# Tuning a minibinder against an Hpt domain

A histidine is the signature residue of Hpt domains, which use it to relay phosphoryl groups in bacterial signalling. One sat within the helical site addressed here by a 77-residue minibinder, on the Hpt domain protein of Oleidesulfovibrio alaskensis. Every structure and binding effect below was computed, not measured.

Target: MSCIDYPRLRNKFGNEDTVRKILTIFMSDFDERLLRMSTMYSRDSRTELYRSAHALKGVAGTIYATGLQHCAASLEQAAMTQGAAESLLQKAWENLETEARCLRHEVSLFLS

Starting binder: SRRARRLIRRARRVVRRAFRTGRRDNAFDEIREEFAKDEGDPEAAFLLRFFPFRFTSKDDLLDFLDFLERILDSIFS

Predicted complex (target, then binder):
């Protein structure tokens, strides 16, 4: 199961070179965002974290990164729920990290 | 490109105005309308393909515009 719906992405943007340029820039932007979110998570800054997860969910949706979109949605929900157990937030964060590693690997193979 | 930078600069002004005047809920729709004024422009048409998601944070929306600018520069330069 791929991290990105490439048929939908190709259909939306029309050619392979455009898709490759979008994914190159998205991955660089995503790596930077993940670092900022890691800081928010380590500081237990739940308001900042759920806002950043919401933004990530939106951007992931525009490129049909459906796995990442799902992880971002789960993290947003966990971070905005008052009284949510730390284990729920930790699991959502770990799932995002796992998806990020898979996505980075998959996109690297696609761009090679 | 100079055109991509001009389009994104206009969009940043819309974002800042919307948050200054308390109209943040409509900020993304206002950006869409701003780009639609030049819908014959290939760069504006391209930006509209990232519609219809919403952001509620000013900084997240400005960051998204920076992301779009980098994409435009890559594709239309």
């Amino acid at each position: 199961m791929s991290c990105i719906d490439y048929p939908r992405l190709r259909n939306k943007f029309g050619n392979e070179d455009t898709v490759r340029k979008i994914l190159t820039i998205f991955m660089s932007d995503f790596d930077e965002r993940l670092l900022r979110m890691s800081t928010m998570y380590s500081r237990d800054s739940r308001t900042e974290l759920y806002r950043s997860a919401h933004a990530l969910k939106g951007v992931a949706g525009t490129i049909y990164a459906t796995g990442l979109q799902h992880c971002a949605a789960s993290l947003e929900q966990a971070a905005m729920t008052q009284g949510a157990a730390e284990s729920l937030l930790q699991k959502a964060w770990e799932n995002l990290e796992t998806e990020a590693r898979c996505l980075r690997h998959e996109v690297s193979l696609f761009l090679s | 490109s100079r055109r991509a930078r001009r389009l994104i600069r206009r969009a940043r002004r819309v974002v800042r105005r919307a948050f200054r005047t308390g109209r943040r809920d409509n900020a993304f729709d206002e950006i869409r309308e701003e780009f639609a004024k030049d819908e014959g422009d290939p760069e504006a048409a391209f930006l509209l393909r990232f519609f219809p998601f919403r952001f509620t944070s000013k900084d997240d929306l400005l960051d998204f515009l920076d992301f779009l600018e980098r994409i435009l520069d890559s594709i239309f330069s």

The binder faced the target with helix 3, helix 4 and the loop between them, which lay beside target His54. Each mutant was built from and compared with the parent sequence, meaning the best design up to that point.

## 1. F46H

The predicted outcome of F46H was a large loss of binding. Binder Phe46, in helix 3, had rested against target Phe13 and Thr18, and the mutant could not be placed reliably. Histidine was probably too polar for this patch.

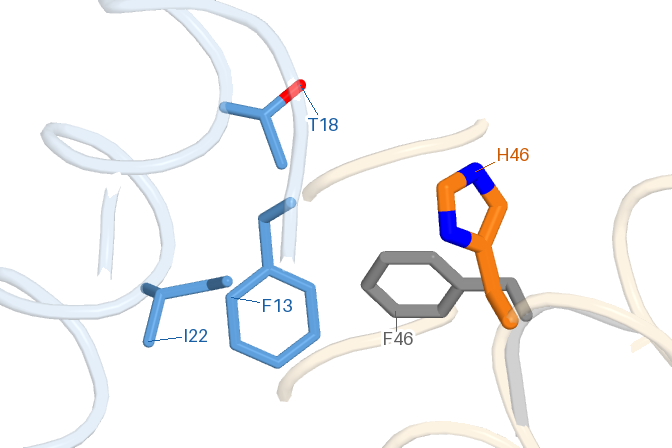
F46H beside target Phe13, Thr18 and Ile22, with the old side chain gray, the new one orange and target residues blue. Only one of the repeated predictions is pictured each time, with dashes for its possible hydrogen bonds; the text follows the consensus of the predictions, so the two can differ.

## 2. I75V

Once I75V was introduced, the binder was predicted to hold more tightly. Valine, near the end of helix 4, touched target Thr18 and Lys21 just as isoleucine had, so the contacts did not explain the gain. Val75 joined the parent sequence.

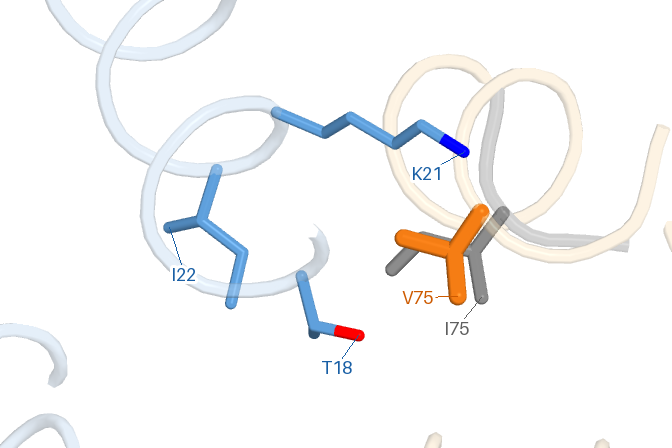
I75V near target Thr18, Lys21 and Ile22.

## 3. R49Y/V75I

R49Y/V75I severely impaired predicted binding, leaving no trustworthy complex. Binder Arg49, in helix 3, had hydrogen-bonded with target Lys12 and leaned on Phe13. Since Ile75 had worked in the starting complex, the bulky tyrosine was the likelier problem.

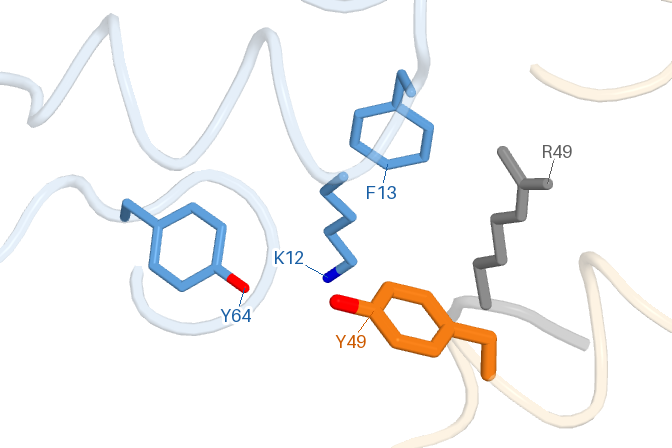
R49Y with target Lys12, Phe13 and Tyr64.

## 4. F46Y/F55P

Versus the parent sequence, F46Y/F55P was modelled as the weaker binder. Tyr46 hydrogen-bonded to the backbone of target Phe13 but gave up Thr18 and Ile22, while Pro55, in the loop, lost phenylalanine's contact with target Ala55. Binder Phe64 also left target Val59 and Thr62. New salt bridges to target Arg33 and Arg36 apparently could not offset the lost packing.

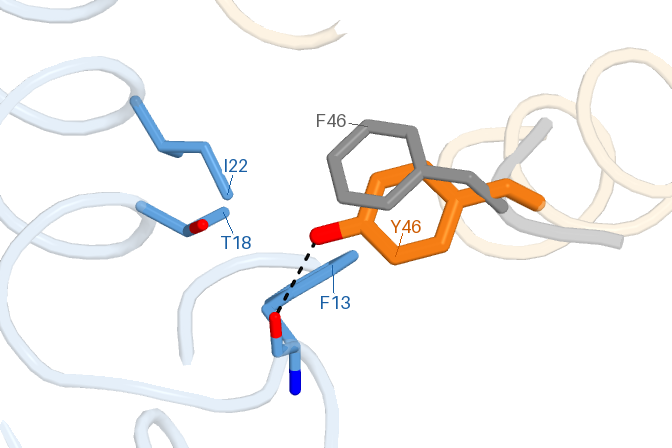
F46Y near target Phe13, Thr18 and Ile22.

## 5. F50L/F53A

F50L/F53A made the binder bind worse in the prediction. Leu50, in helix 3, kept target Phe13 and traded Ile22 for Thr62. In the loop, Ala53 no longer reached target Gly58. Glycine leaves an open surface that a ring can cover, so removing the ring may have been the costlier change.

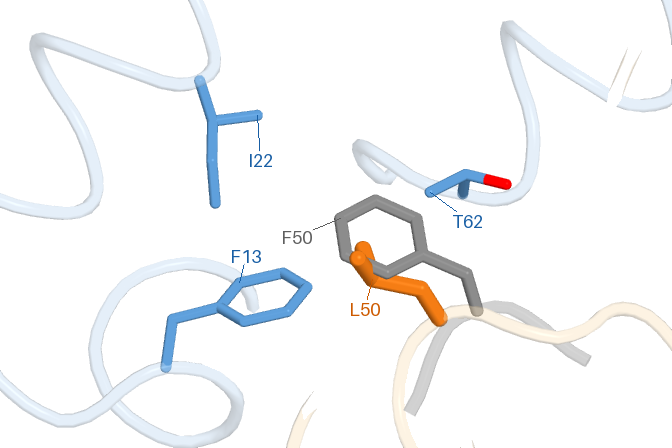
F50L among target Phe13, Ile22 and Thr62.

## 6. R49G/V75S

Checked in silico, R49G/V75S looked like a major downgrade, with no dependable binding arrangement. Glycine removed the side chain lying against target Phe13 and may have loosened helix 3. Serine put a polar group where valine had met target Thr18 and Lys21. Either could have been responsible.

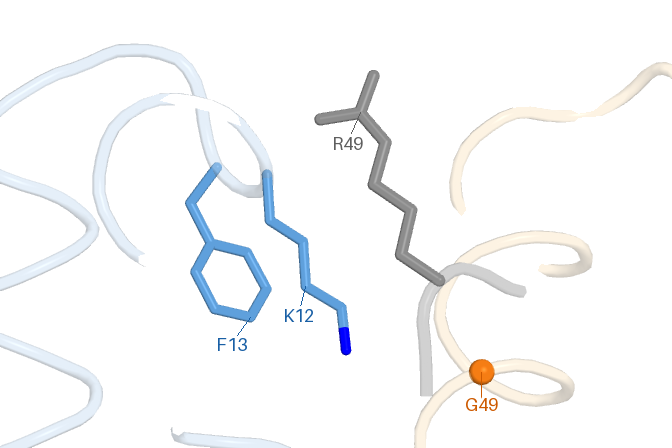
R49G beside target Lys12 and Phe13.

## 7. S74N

The computed outcome of S74N was a loss of binding. Asn74, in helix 4, retained the backbone hydrogen bond to target Lys21, but its packing shifted from Lys21 to Ile25. A larger polar amide may have suited that hydrophobic neighbor poorly.

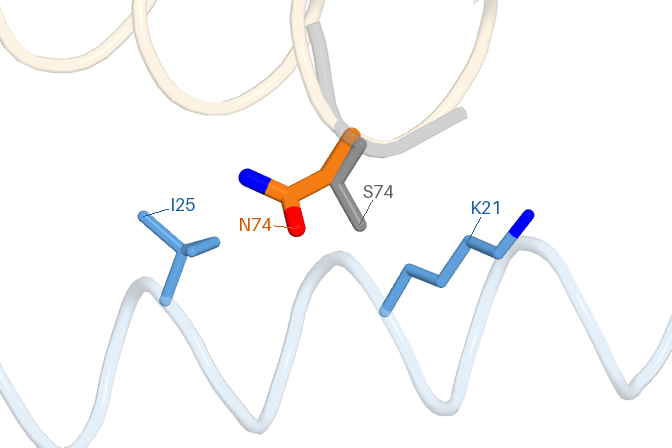
S74N with target Lys21 and Ile25.

## 8. F46L/P52T

With F46L/P52T in place, the binder became tighter in the model. Leu46 touched only target Phe13, dropping Thr18 and Ile22, and Thr52 grazed target Thr62 where proline had made no lasting contact. In the loop, Phe53 gained target Lys57, and Phe55 gained Gly58 and Val59. Removing proline may have let the loop settle, though neither mutation was tested alone. Both were carried forward.

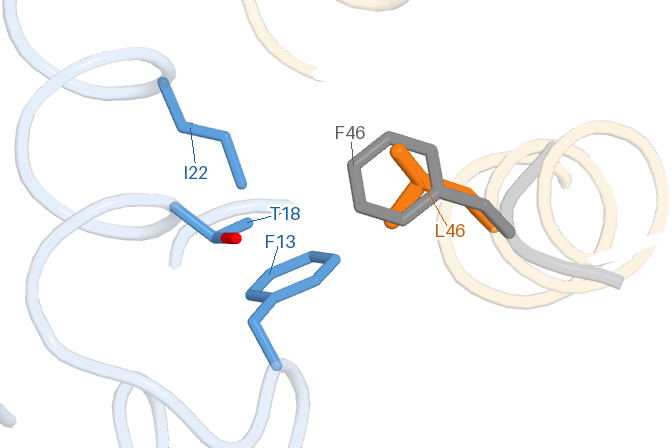
F46L near target Phe13, Thr18 and Ile22.

## 9. R49W/F67W

Introducing R49W/F67W sharply reduced predicted binding, and no convincing complex emerged. Binder Phe67, in helix 4, had nestled among target Ile25, Phe26, Asp29 and Val59. Tryptophan may have been too large there, or in arginine's place beside target Lys12.

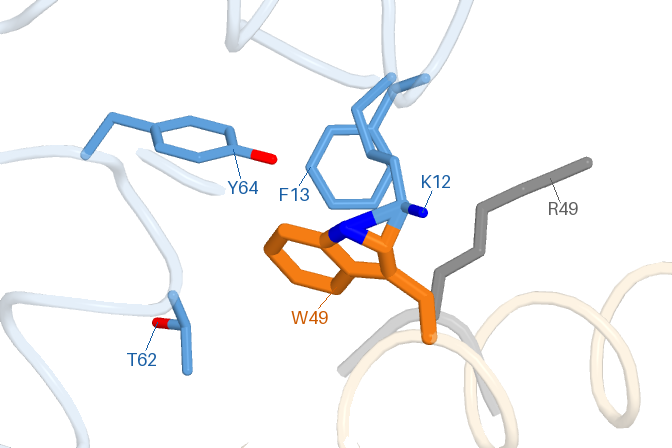
R49W with target Lys12, Phe13, Thr62 and Tyr64.

## 10. R49E/F64D

Against the parent sequence, R49E/F64D was expected to be much the weaker binder. Its position on the target was uncertain. Binder Phe64, in helix 4, had covered target Val59 and Thr62, where burying aspartate's charge would probably be costly. The charge reversal at binder position 49 may also have contributed.

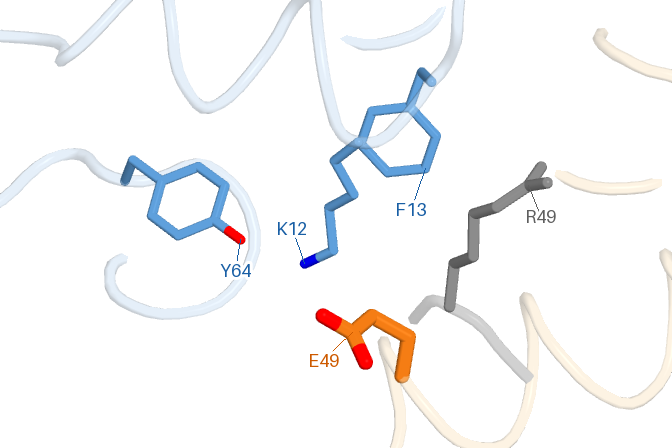
R49E beside target Lys12, Phe13 and Tyr64.

## 11. R49H

R49H left predicted binding about where it was. His49 kept its packing with target Lys12 and Phe13, added Tyr64, and hydrogen-bonded to the backbone of Thr62 instead of to Lys12. Binder Phe53 slid from target His54 and Lys57 toward Val59 and Thr62. Gains and losses seemed to cancel, and the parent sequence kept arginine.

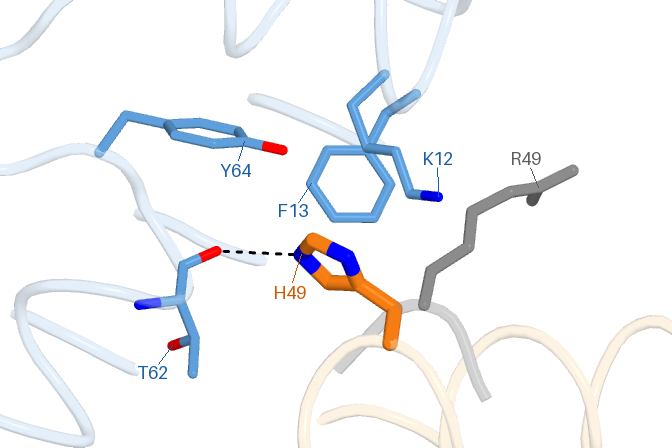
R49H among target Lys12, Phe13, Thr62 and Tyr64.

## 12. F55V/I71L

In silico, F55V/I71L came out as a steep downgrade. Binder Phe55 had spanned target Ala55, Gly58 and Val59, whereas valine merely brushed His54. In helix 4, Leu71 kept target Ile22 but lost Ile25. Both replacements were hydrophobic, which suggests that reach and shape mattered too.

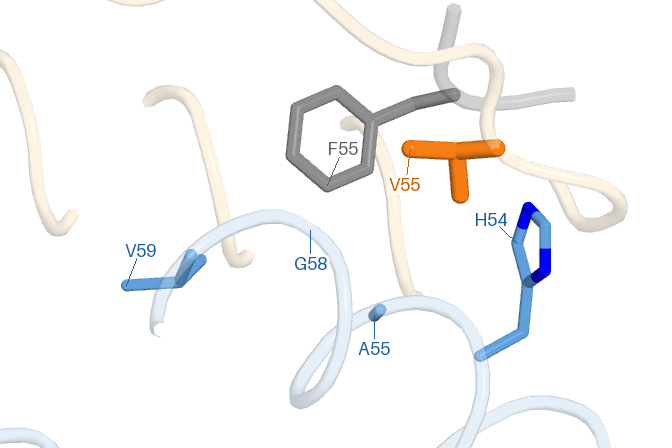
F55V near target His54, Ala55, Gly58 and Val59.

## 13. R49H/I71T

The result of R49H/I71T was a predicted drop in binding. His49 and the loop rearranged as in mutant 11, while Thr71 only skimmed target Ile22 and Ile25. Because R49H alone was roughly neutral, the loss pointed to threonine, probably too small and polar to replace isoleucine.

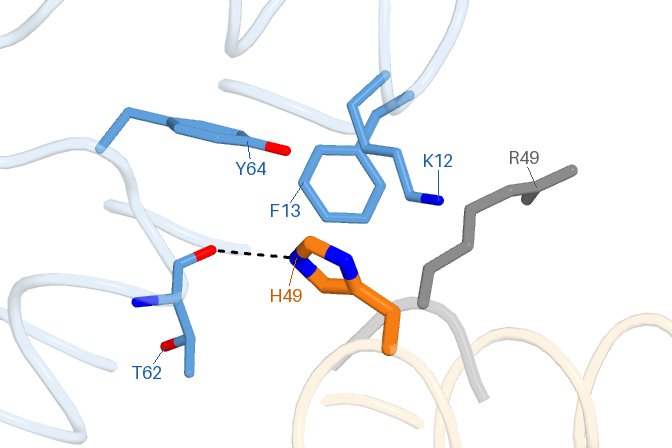
R49H with target Lys12, Phe13, Thr62 and Tyr64.

## 14. F50R/F55H

Once F50R/F55H was made, the binder was predicted to be far weaker and had no reliable placement. Binder Phe50 had met target Phe13, Ile22 and Thr62, and Phe55 had covered Ala55, Gly58 and Val59. These largely nonpolar surfaces likely offered little to a charged arginine or a polar histidine.

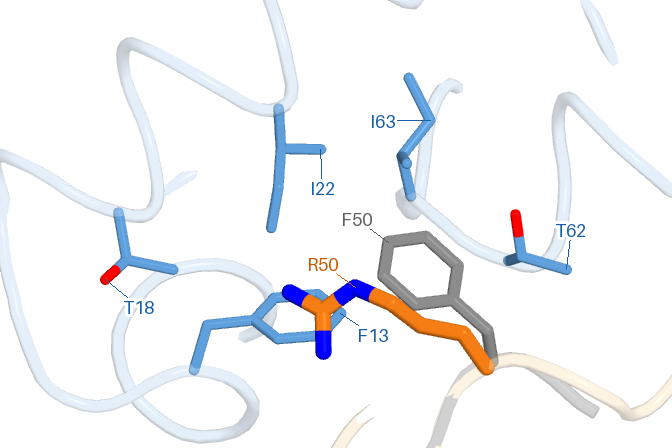
F50R, laid onto the earlier design's pose, near target Phe13, Thr18, Ile22, Thr62 and Ile63.

## 15. F53N/D60F

In this binder, F53N/D60F impaired modelled binding. Asn53 lost the ring's contacts with target His54, Lys57 and Gly58. Phe60, in helix 4, added target Gly58 to aspartate's contact with Ala55, but binder Phe55 left Ala55 and Val59. The new ring may have displaced a useful one, and fresh polar contacts with target Lys12 and Arg33 apparently fell short of compensating.

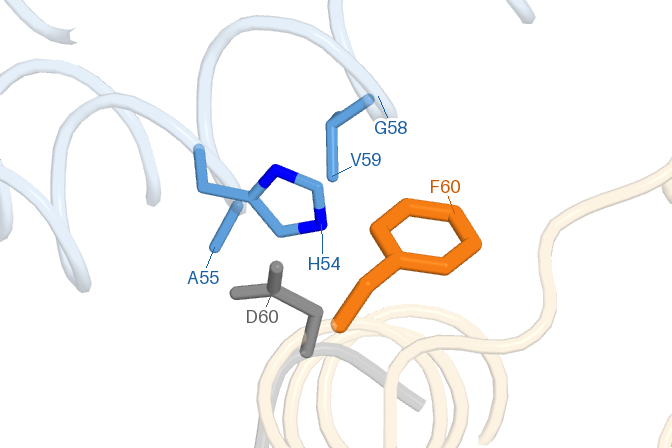
D60F, with the old binder laid onto the new pose, near target His54, Ala55, Gly58 and Val59.

## 16. F53H/T56S

Compared with the parent sequence, F53H/T56S was probably the weaker binder by prediction. His53 kept target Gly58 but lost His54 and Lys57. Ser56, also in the loop, grazed target His54 just as threonine had, making the smaller, more polar ring the likelier cause.

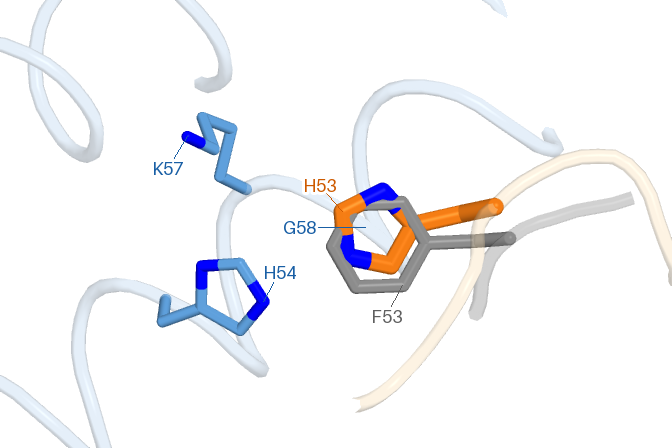
F53H beside target His54, Lys57 and Gly58.

## 17. F50N/T52D

F50N/T52D made predicted binding much worse, and the complex could not be modelled with confidence. Asparagine replaced the hydrophobic ring beside target Phe13 and Ile22, while aspartate brought a charge near Thr62. The result fitted a need for nonpolar packing at binder position 50, without isolating it.

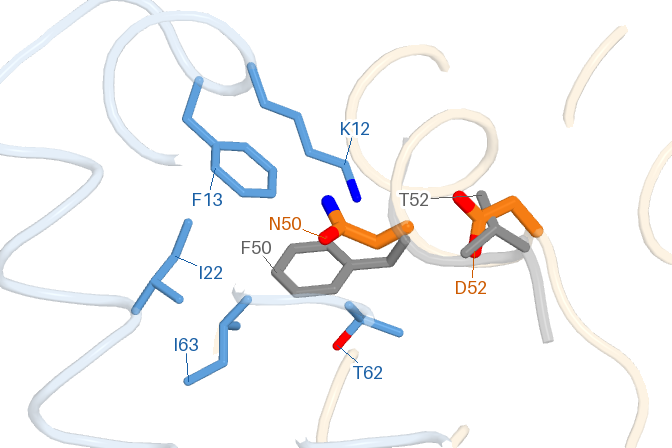
F50N/T52D, laid onto the earlier design's pose, near target Lys12, Phe13, Ile22, Thr62 and Ile63.

## 18. F50L/T56R

Run in silico, F50L/T56R looked like an upgrade. Leu50 kept target Phe13 but released Ile22 and Thr62. Where threonine had hardly reached target His54, Arg56 lay against it, hydrogen-bonded to it and formed a salt bridge with Glu76. Arginine's length and charge plausibly drove the gain, though it was never tested alone. Both mutations were kept.

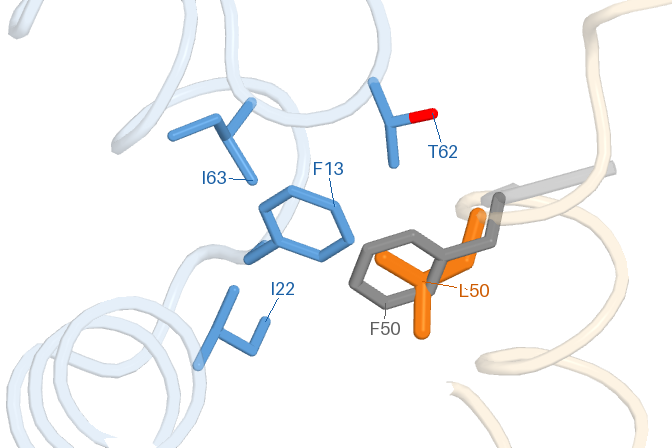
F50L among target Phe13, Ile22, Thr62 and Ile63.

## What this target wants

The best design was mutant 18, which carried F46L/F50L/P52T/T56R/I75V. It had a confidently modelled interface and was predicted to bind far better than the starting design.

Final binder: SRRARRLIRRARRVVRRAFRTGRRDNAFDEIREEFAKDEGDPEAALLLRLFTFRFRSKDDLLDFLDFLERILDSVFS

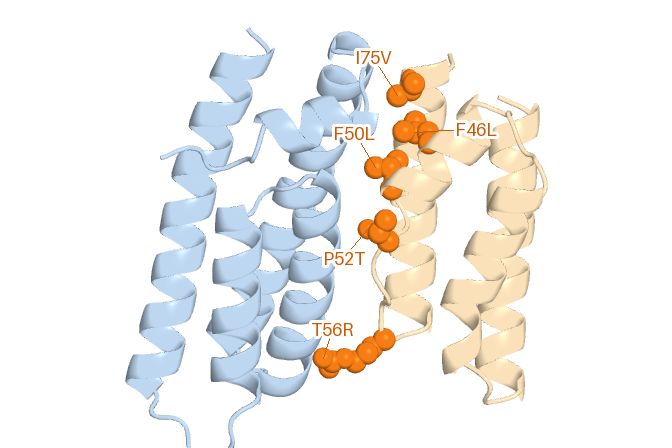
The final complex, with the target pale blue, the binder pale orange and side chains that differ from the start as orange spheres.

The predictions favored hydrophobic side chains around target Phe13, with leucine serving at binder positions 46 and 50. At binder position 49, arginine and histidine did about equally well beside target Lys12.

In the loop, they favored phenylalanine at binder positions 53 and 55, covering the target helix from His54 to Val59. The best design paired these rings with Thr52 and with Arg56, which reached target His54 and Glu76.

Along helix 4, the favored set was Phe64 and Phe67 over target Val59, Ile71 against target Ile22 and Ile25, and the small Ser74 and Val75 near target Lys21.

The predictions argued against polar or charged replacements at the hydrophobic positions, and against shrinking the loop rings. Mutants with tyrosine, tryptophan, glycine or glutamate at position 49 also fared badly, though each carried a second mutation. Overall, the models favored preserving the hydrophobic core of the interface and adding charged contacts at its edge.